# Nanobody mutations at the loops of an archaeal 4Fe-4S ferredoxin-type protein

A loop phenylalanine, with tyrosines and acidic residues nearby, marked the site studied on a 4Fe-4S ferredoxin-type domain-containing protein from Candidatus Bathyarchaeota archaeon. The binder was a 126-residue nanobody. All structures and binding outcomes were predictions, untested by experiment.

Target sequence: MTSEKSYILTEKCKRCEVCPPIQACPSKAFYRFDPDYPPVVDLEMCLGCGTCVETCPHKAVILKKPA

Starting nanobody: QVQLQESGGGLVQAGGSLRLSCAASGSLSSHSVYGWYRQAPGKEREFVAGIGAYGITPYADSVKGRFTISRDNAKNTVYLQMNSLKPEDTAVYYCAVVDLLDDDYDDSGYGLYKYWGQGTQVTVSS

The two are predicted to dock like this:
Amino acid sequence: MTSEKSYILTEKCKRCEVCPPIQACPSKAFYRFDPDYPPVVDLEMCLGCGTCVETCPHKAVILKKPA
Amino acid sequence: QVQLQESGGGLVQAGGSLRLSCAASGSLSSHSVYGWYRQAPGKEREFVAGIGAYGITPYADSVKGRFTISRDNAKNTVYLQMNSLKPEDTAVYYCAVVDLLDDDYDDSGYGLYKYWGQGTQVTVSS
Repeated sequence: MTSEKSYILTEKCKRCEVCPPIQACPSKAFYRFDPDYPPVVDLEMCLGCGTCVETCPHKAVILKKPA
Repeated sequence: QVQLQESGGGLVQAGGSLRLSCAASGSLSSHSVYGWYRQAPGKEREFVAGIGAYGITPYADSVKGRFTISRDNAKNTVYLQMNSLKPEDTAVYYCAVVDLLDDDYDDSGYGLYKYWGQGTQVTVSS
């Protein structure tokens, strides 16, 4: 059984100018290649804590077991 | 301190191909993230392609299907294969990098990337 990690539902992401999960992630696992794109998650840096699920106002982040 | 050197630019006819390289000197972890940007005369700098640690490779819509980004972590080098070039691709191409283990990055504007190359000119004639 592996830990759950953050996963972005890109269809729900509004590409906010300031991305709350990036600001709130304690391990800095969220980043964006460019402001016009949704964030992505570095799965090795992700702690699986769930902070990002609560901080996205568009509910675009879930916890999910990686494949 | 990281320094980036782009190479592989030049003059090419429309329909041709070029391969850009971006060699990074200095210490970068396996959590480094690279981006390619370009800027044409009179236009704002625009995102072209990026590559993260786990093979996530977003592309700008204008280059999808024609450009391919790749990386060689052993050489700290990123490549941009540019096929089916168009005159609209004429620009200075810039490589950028951040190490996610570096606490100085942010997400505003181009703030993700900490280090930028000087650029390499790509000119596509019709």

Residues were numbered sequentially along each chain, not by an antibody scheme. Each design was made from the best sequence so far, called the parent sequence.

Initially, binder Val33, Phe47, Ile56, Pro58, Leu112 and Tyr113 surrounded target Phe33. Binder His31 and Tyr54 faced target Asp42 and Glu44, while CDR3 reached target Lys28 and the helical Ile22 and Gln23.

## G111A/L112I

G111A/L112I, in CDR3, was predicted to be harmless but offered no gain and was not kept. Position 111 made no lasting contact either way. Ile112 stayed against target Tyr31 and exchanged target Phe33 for Arg32.

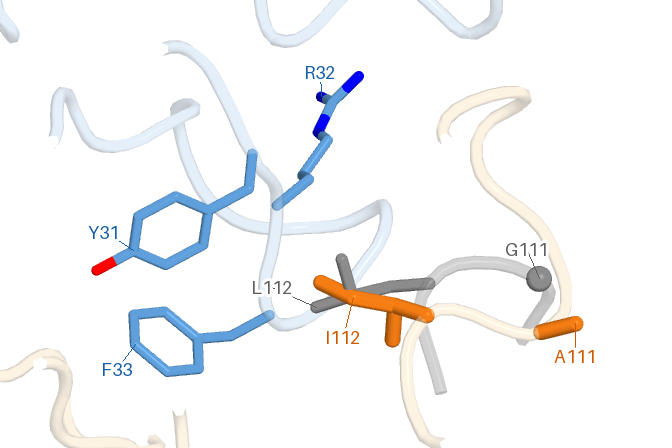
L112I and G111A near target Tyr31, Arg32 and Phe33, with old side chains gray, new ones orange and target residues blue. Only one of the repeated predictions is pictured each time, with dashes for its possible hydrogen bonds; some don't hold up in repeat predictions, and the text doesn't count them.

## I51V/Y54K/L100Y/L112M

I51V/Y54K/L100Y/L112M scored far below the parent sequence and could not be placed reliably. Binder Tyr54 had hydrogen-bonded to target Glu44, and both leucines had rested against target Tyr31. Disturbed packing may have outweighed any attraction between lysine and the acidic patch.

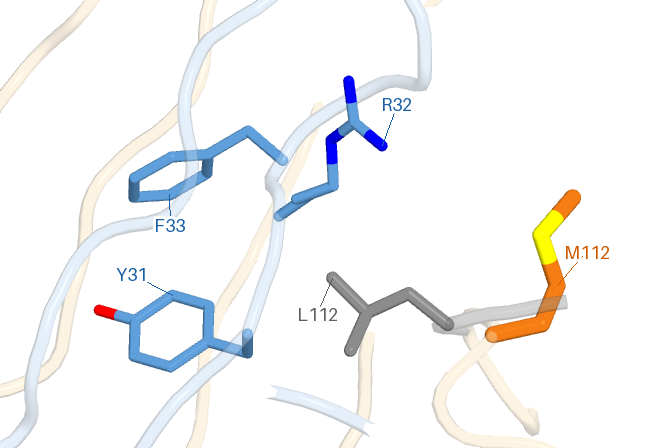
L112M, laid onto the earlier pose, beside target Tyr31, Arg32 and Phe33.

## G50D/Y105Q/D107E/L112V

G50D/Y105Q/D107E/L112V was predicted to bind far worse, with no dependable model. Binder Tyr105 and Asp107 had hydrogen-bonded to the target backbone, while Gly50 grazed target Phe33 and Leu112 lay against it. Burying aspartate beside that ring could have been costly, although no mutation was tested alone.

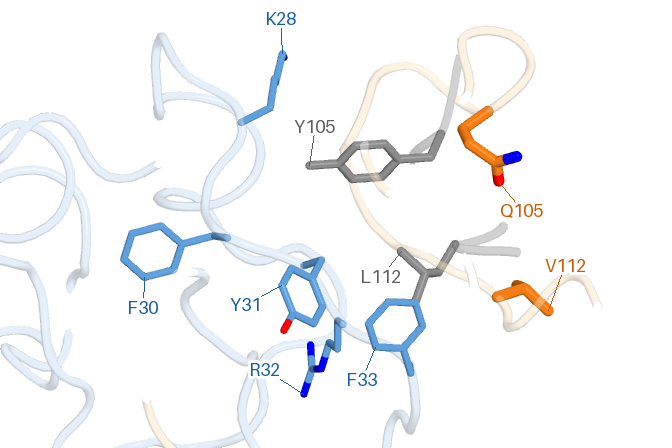
L112V and Y105Q with target Lys28, Phe30, Tyr31 and Phe33.

## V33W/Y59I/Y105E/G109W

By the score, V33W/Y59I/Y105E/G109W was far inferior, and its placement was uncertain. Binder Val33 had fitted against target Tyr31 and Phe33, where tryptophan may have been too large. Replacing binder Tyr105 also removed the side chain bonded to the backbone of target Lys28 and Phe30.

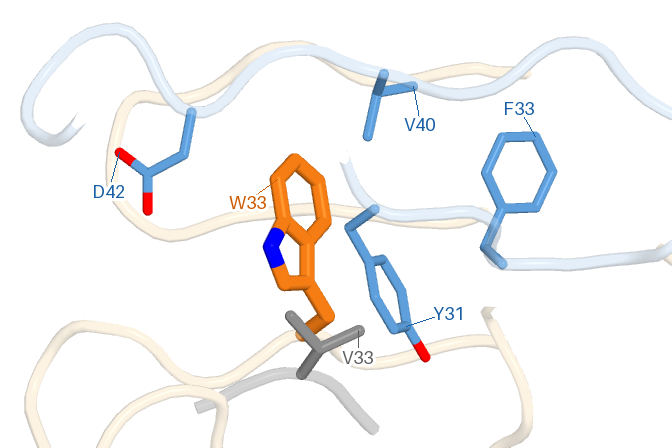
V33W among target Tyr31, Phe33, Val40 and Asp42.

## V33Q/Y34F/G109E/Y113H

V33Q/Y34F/G109E/Y113H scored about level with the parent sequence, which was retained. Binder Gln33 preserved valine's contacts, but His113 lost tyrosine's packing and backbone hydrogen bond with target Phe33. The nanobody shifted, and new contacts, including binder Val98 with target Tyr31, perhaps compensated.

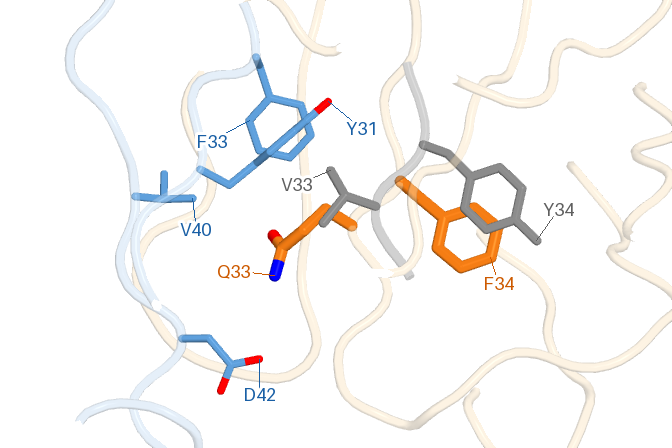
V33Q and Y34F near target Tyr31, Phe33, Val40 and Asp42.

## G52Y/P58I/L100V/G109Y

G52Y/P58I/L100V/G109Y was predicted to be harmful. Binder Gly52 had skimmed target Tyr31 and Phe33, and binder Gly109 had skimmed target Pro35. Tyrosines there might have crowded the interface, but no trustworthy pose was available to show it.

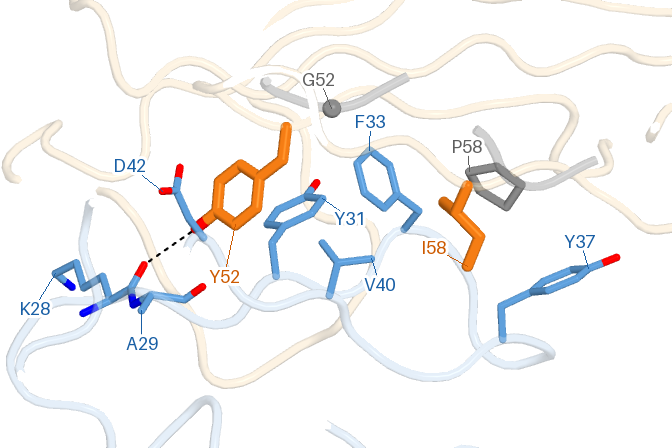
G52Y and P58I with target Tyr31, Phe33, Tyr37 and Val40.

## G50F/Y113K

G50F/Y113K scored far below the parent sequence, leaving the binding mode unresolved. Both positions had bordered target Phe33. Added bulk at Gly50, a charge replacing the Tyr113 ring, or both plausibly spoiled the binder's pocket for it.

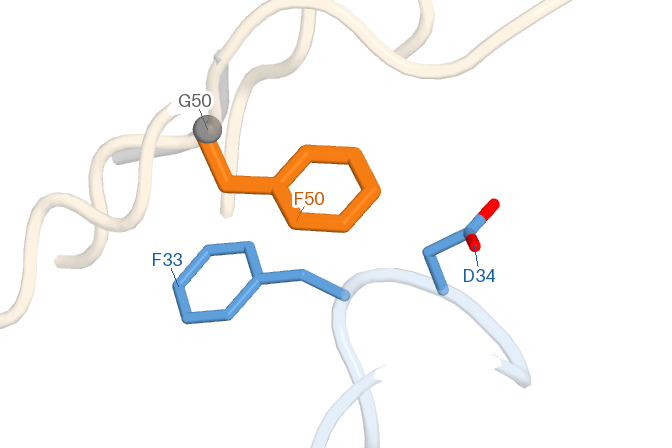
G50F, overlaid on the earlier pose, beside target Phe33 and Asp34.

## Y54H/P58L

Y54H/P58L, in CDR2, was predicted to bind far better and became the parent sequence. Whereas Tyr54 had hydrogen-bonded to target Glu44, His54 bonded to target Asp42 and also touched Met45. Leu58 kept proline's partners, target Phe33 and Tyr37. The compact histidine may have suited the acidic patch, and the flexible leucine the aromatic surface, but their contributions were not separated.

Binder His31 meanwhile traded its hydrogen bonds with the acids for one to the backbone of target Lys28. In this model, that lysine also formed a salt bridge with binder Asp107.

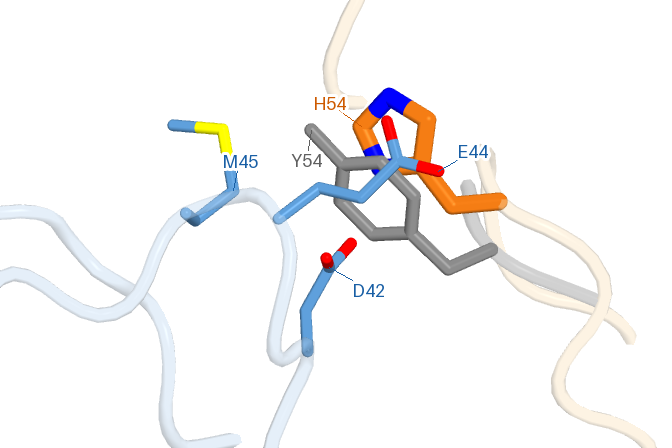
Y54H beside target Asp42, Glu44 and Met45, with the old binder laid onto the new pose.

## H54Y/I56A/D107N/G111K

H54Y/I56A/D107N/G111K was inferior to the new parent sequence by the score. Tyr54 lacked histidine's hydrogen bond to target Asp42, and the short Ala56 only brushed target Phe33 and Val40. Neutral Asn107 gave up the salt bridge and lay against the target helix. Any of these losses could have mattered.

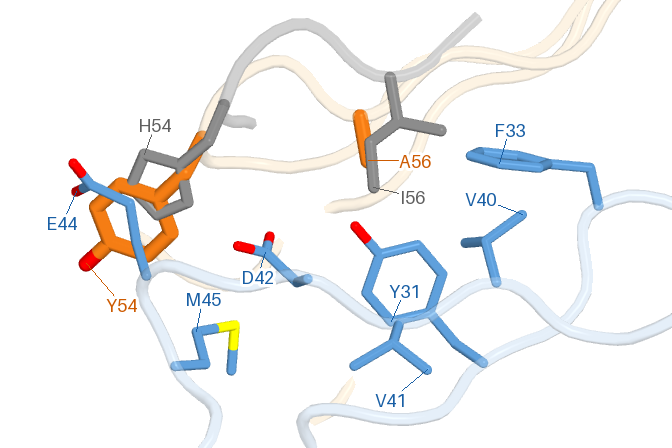
H54Y and I56A with target Phe33, Val40, Asp42, Glu44 and Met45.

## H54Y/L58N/D106Y/Y113W

H54Y/L58N/D106Y/Y113W was predicted to be very harmful, even though Trp113 preserved tyrosine's contacts and Tyr106 newly reached target Ile22 and Lys28. Tyr54 again lacked the bond to target Asp42. Asn58 lost target Tyr37 and put a polar amide against target Phe33, probably a poor substitute for leucine.

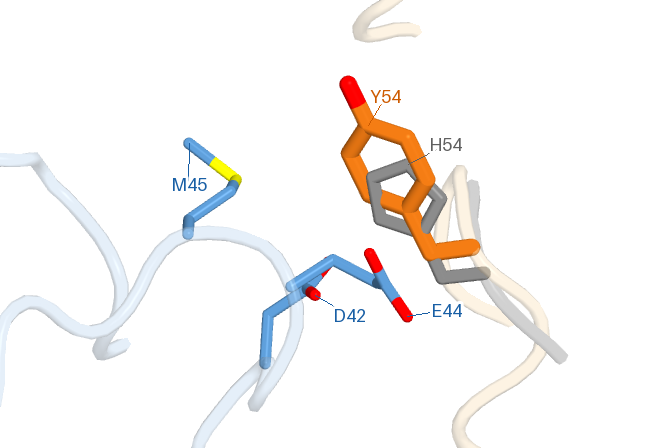
H54Y facing target Asp42, Glu44 and Met45.

## H31Y/H54Y/D107N/Y113W

H31Y/H54Y/D107N/Y113W scored below the parent sequence. Of histidine's partners, binder Tyr31 kept only target Met45. Tyr54 bonded to target Asp42 through its backbone instead of its side chain, and Asn107 lost the salt bridge. Trp113 maintained the old contacts, suggesting that the cost lay elsewhere.

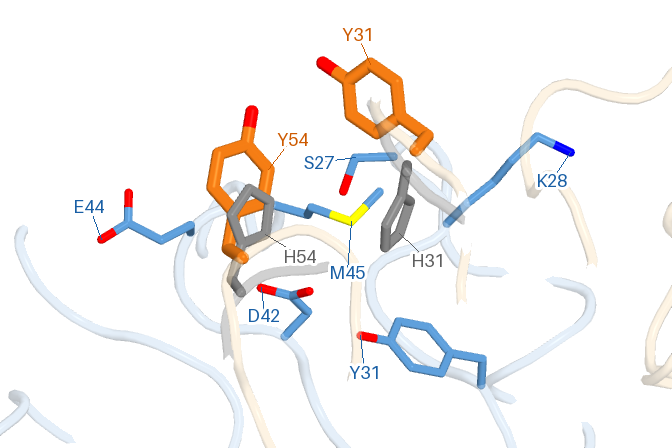
H54Y and H31Y near target Lys28, Tyr31, Asp42 and Met45.

## G52F/I56Y/L58V/D107Y

Predicted binding was far worse for G52F/I56Y/L58V/D107Y. Phe52 pressed against target Tyr31, Phe33, Val40 and Asp42, while Tyr56 retained only target Val40. Tyr107 replaced the salt bridge to target Lys28 with a hydrogen bond and packing. The nanobody moved, possibly displaced by the enlarged CDR2.

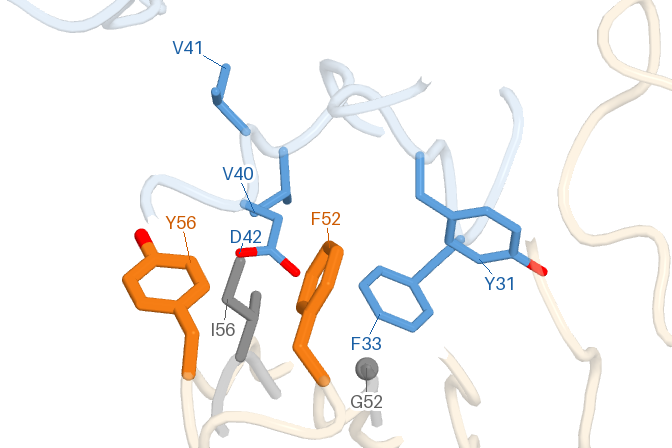
G52F and I56Y among target Tyr31, Phe33, Val40 and Asp42.

## G111D/L112I

G111D/L112I left the score essentially unchanged and was not adopted. Asp111, like glycine, found no stable partner. Ile112 left target Phe33 for the neighboring Arg32, Asp34 and Pro35, apparently an even exchange.

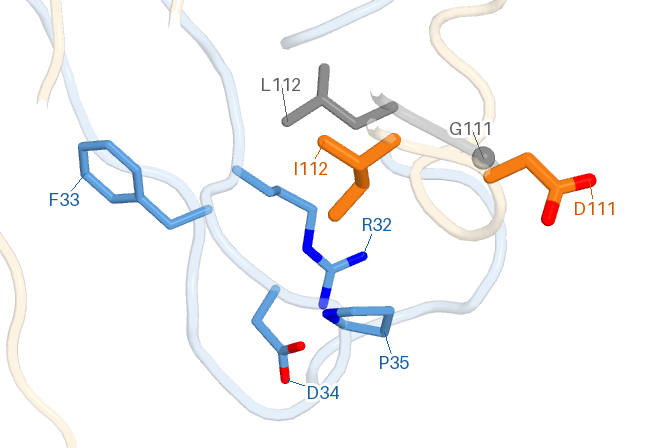
L112I and G111D alongside target Arg32, Phe33, Asp34 and Pro35.

## I51L/Y113R

I51L/Y113R was predicted to bind worse. Position 51 remained in marginal contact with target Phe33. Arg113 gained a salt bridge to target Asp34 but surrendered tyrosine's packing and hydrogen bond at target Phe33, and binder His31 also lost contacts. The charge pair seemingly did not repay these losses.

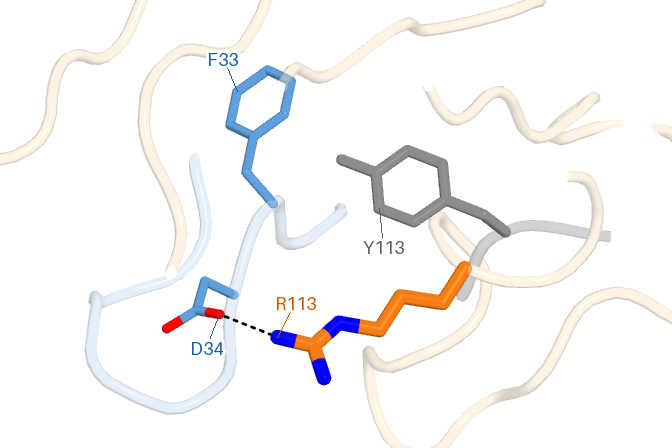
Y113R next to target Phe33 and Asp34.

## Y59S/S108A

Y59S/S108A was predicted to be harmless, and the parent sequence stood. Binder Tyr59 had only grazed target Tyr37, and binder Ser108 had lightly touched the region around target Val18, so there was probably little to lose.

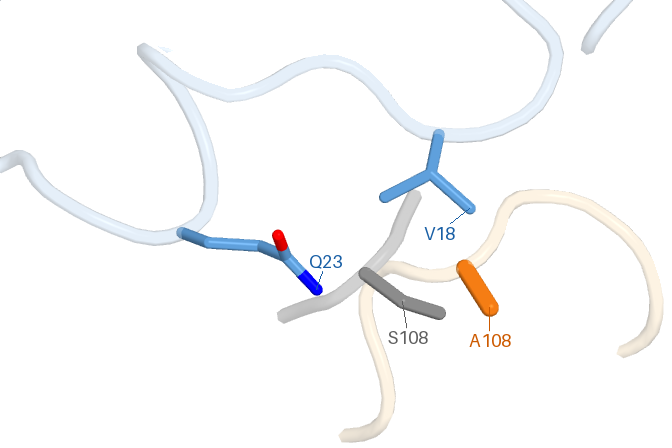
S108A near target Val18 and Gln23.

## L58K/L100D

L58K/L100D scored far lower than the parent sequence and yielded no credible pose. Leu58 had covered target Phe33 and Tyr37, and Leu100 had met target Tyr31. Charged groups are costly to remove from water, which likely made them unsuitable against these rings.

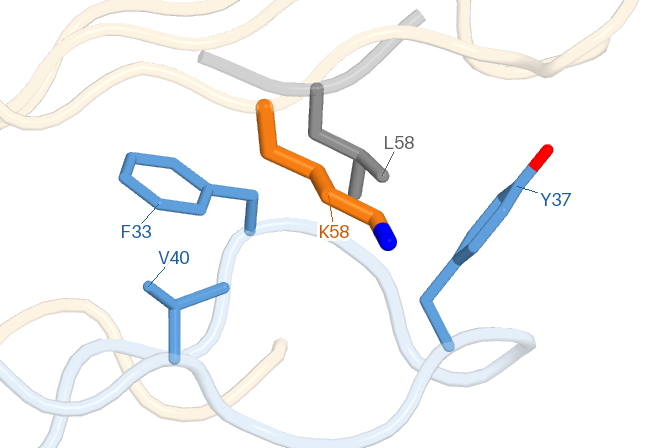
L58K with target Phe33, Tyr37 and Val40.

## G50R/G52P/Y59F/S108Y

G50R/G52P/Y59F/S108Y was far inferior by the score and could not be positioned with confidence. The original residues had made only faint contacts, which did not explain the result. Arginine may have crowded target Phe33, or proline distorted CDR2.

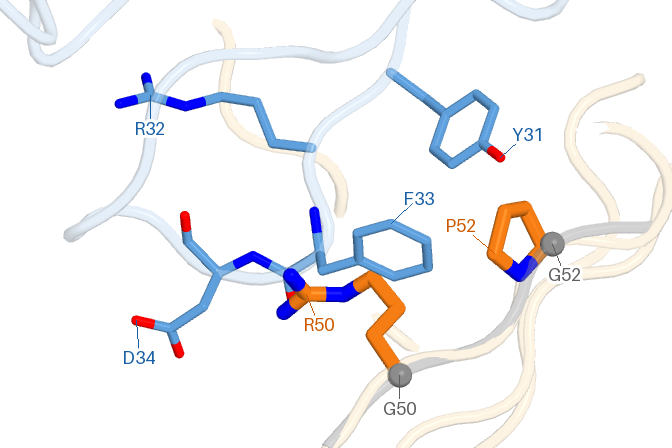
G50R and G52P, superposed on the earlier pose, near target Tyr31, Arg32, Phe33 and Asp34.

## L58R/Y113F

L58R/Y113F was predicted to be strongly harmful, with no reliable complex. Arg58 introduced charge where leucine had met aromatic rings, and Phe113 lacked the hydroxyl that had bonded to the backbone of target Phe33. Either could have been responsible.

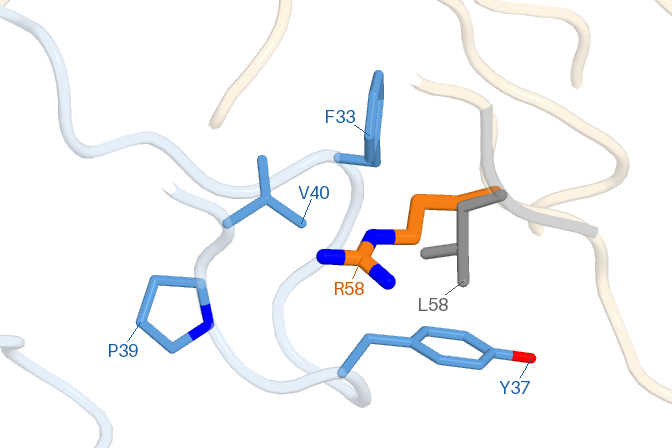
L58R, laid onto the earlier pose, beside target Phe33, Tyr37, Pro39 and Val40.

## D107Y/Y110F/G111D/L112I

D107Y/Y110F/G111D/L112I scored above the parent sequence and replaced it. Tyr107 exchanged the salt bridge for packing against target Ile22 and Tyr31. Phe110 met target Glu17 and Pro35, whereas tyrosine had made no persistent contact. Ile112 again moved to target Arg32, Asp34 and Pro35, and the backbone of binder Ser108 gained hydrogen bonds to target Cys19 and Arg32.

Because G111D/L112I alone had been neutral, the gain probably required D107Y, Y110F or both, perhaps through closer seating of CDR3.

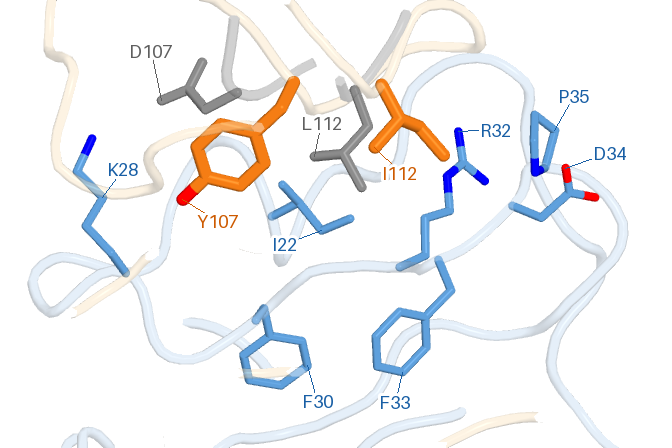
D107Y and L112I with target Ile22, Lys28, Arg32, Phe33, Asp34 and Pro35.

## Y54H/P58L/D107Y/Y110F/G111D/L112I

The best design overall carried these six mutations and scored far above the starting nanobody, with a confidently predicted interface.

Final sequence: QVQLQESGGGLVQAGGSLRLSCAASGSLSSHSVYGWYRQAPGKEREFVAGIGAHGITLYADSVKGRFTISRDNAKNTVYLQMNSLKPEDTAVYYCAVVDLLDDDYDYSGFDIYKYWGQGTQVTVSS

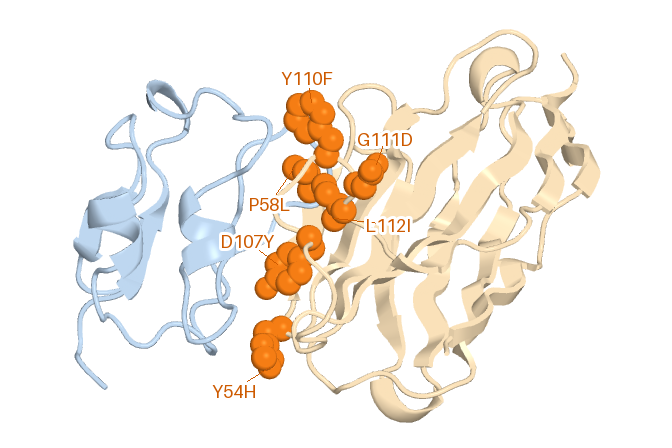
The final complex, with the target pale blue, the binder pale orange and side chains differing from the start as orange spheres.

The predictions favored an uncharged enclosure for target Phe33, built from the binder's aromatic Tyr37, Phe47 and Tyr113 and aliphatic Val33, Ile56 and Leu58, with both tyrosines hydrogen-bonding to the target backbone. Around it, they favored histidine at binder position 54 facing target Asp42, leucine at 100 against target Tyr31, and aromatic rings at 107 and 110 toward target Ile22 and Pro35. These preferences came from combined mutations and could depend on context: Tyr107 also appeared in a far inferior design, and His113 was tolerated in a shifted pose. Binder position 111 accepted alanine or aspartate, and 112 accepted isoleucine.

The predictions argued against polar or charged residues at binder position 58, positive charge at 113, and replacing Ile56 or Leu100. Every design that replaced binder Gly50 or Gly52 also scored lower, suggesting that these positions served best by leaving room for target Phe33.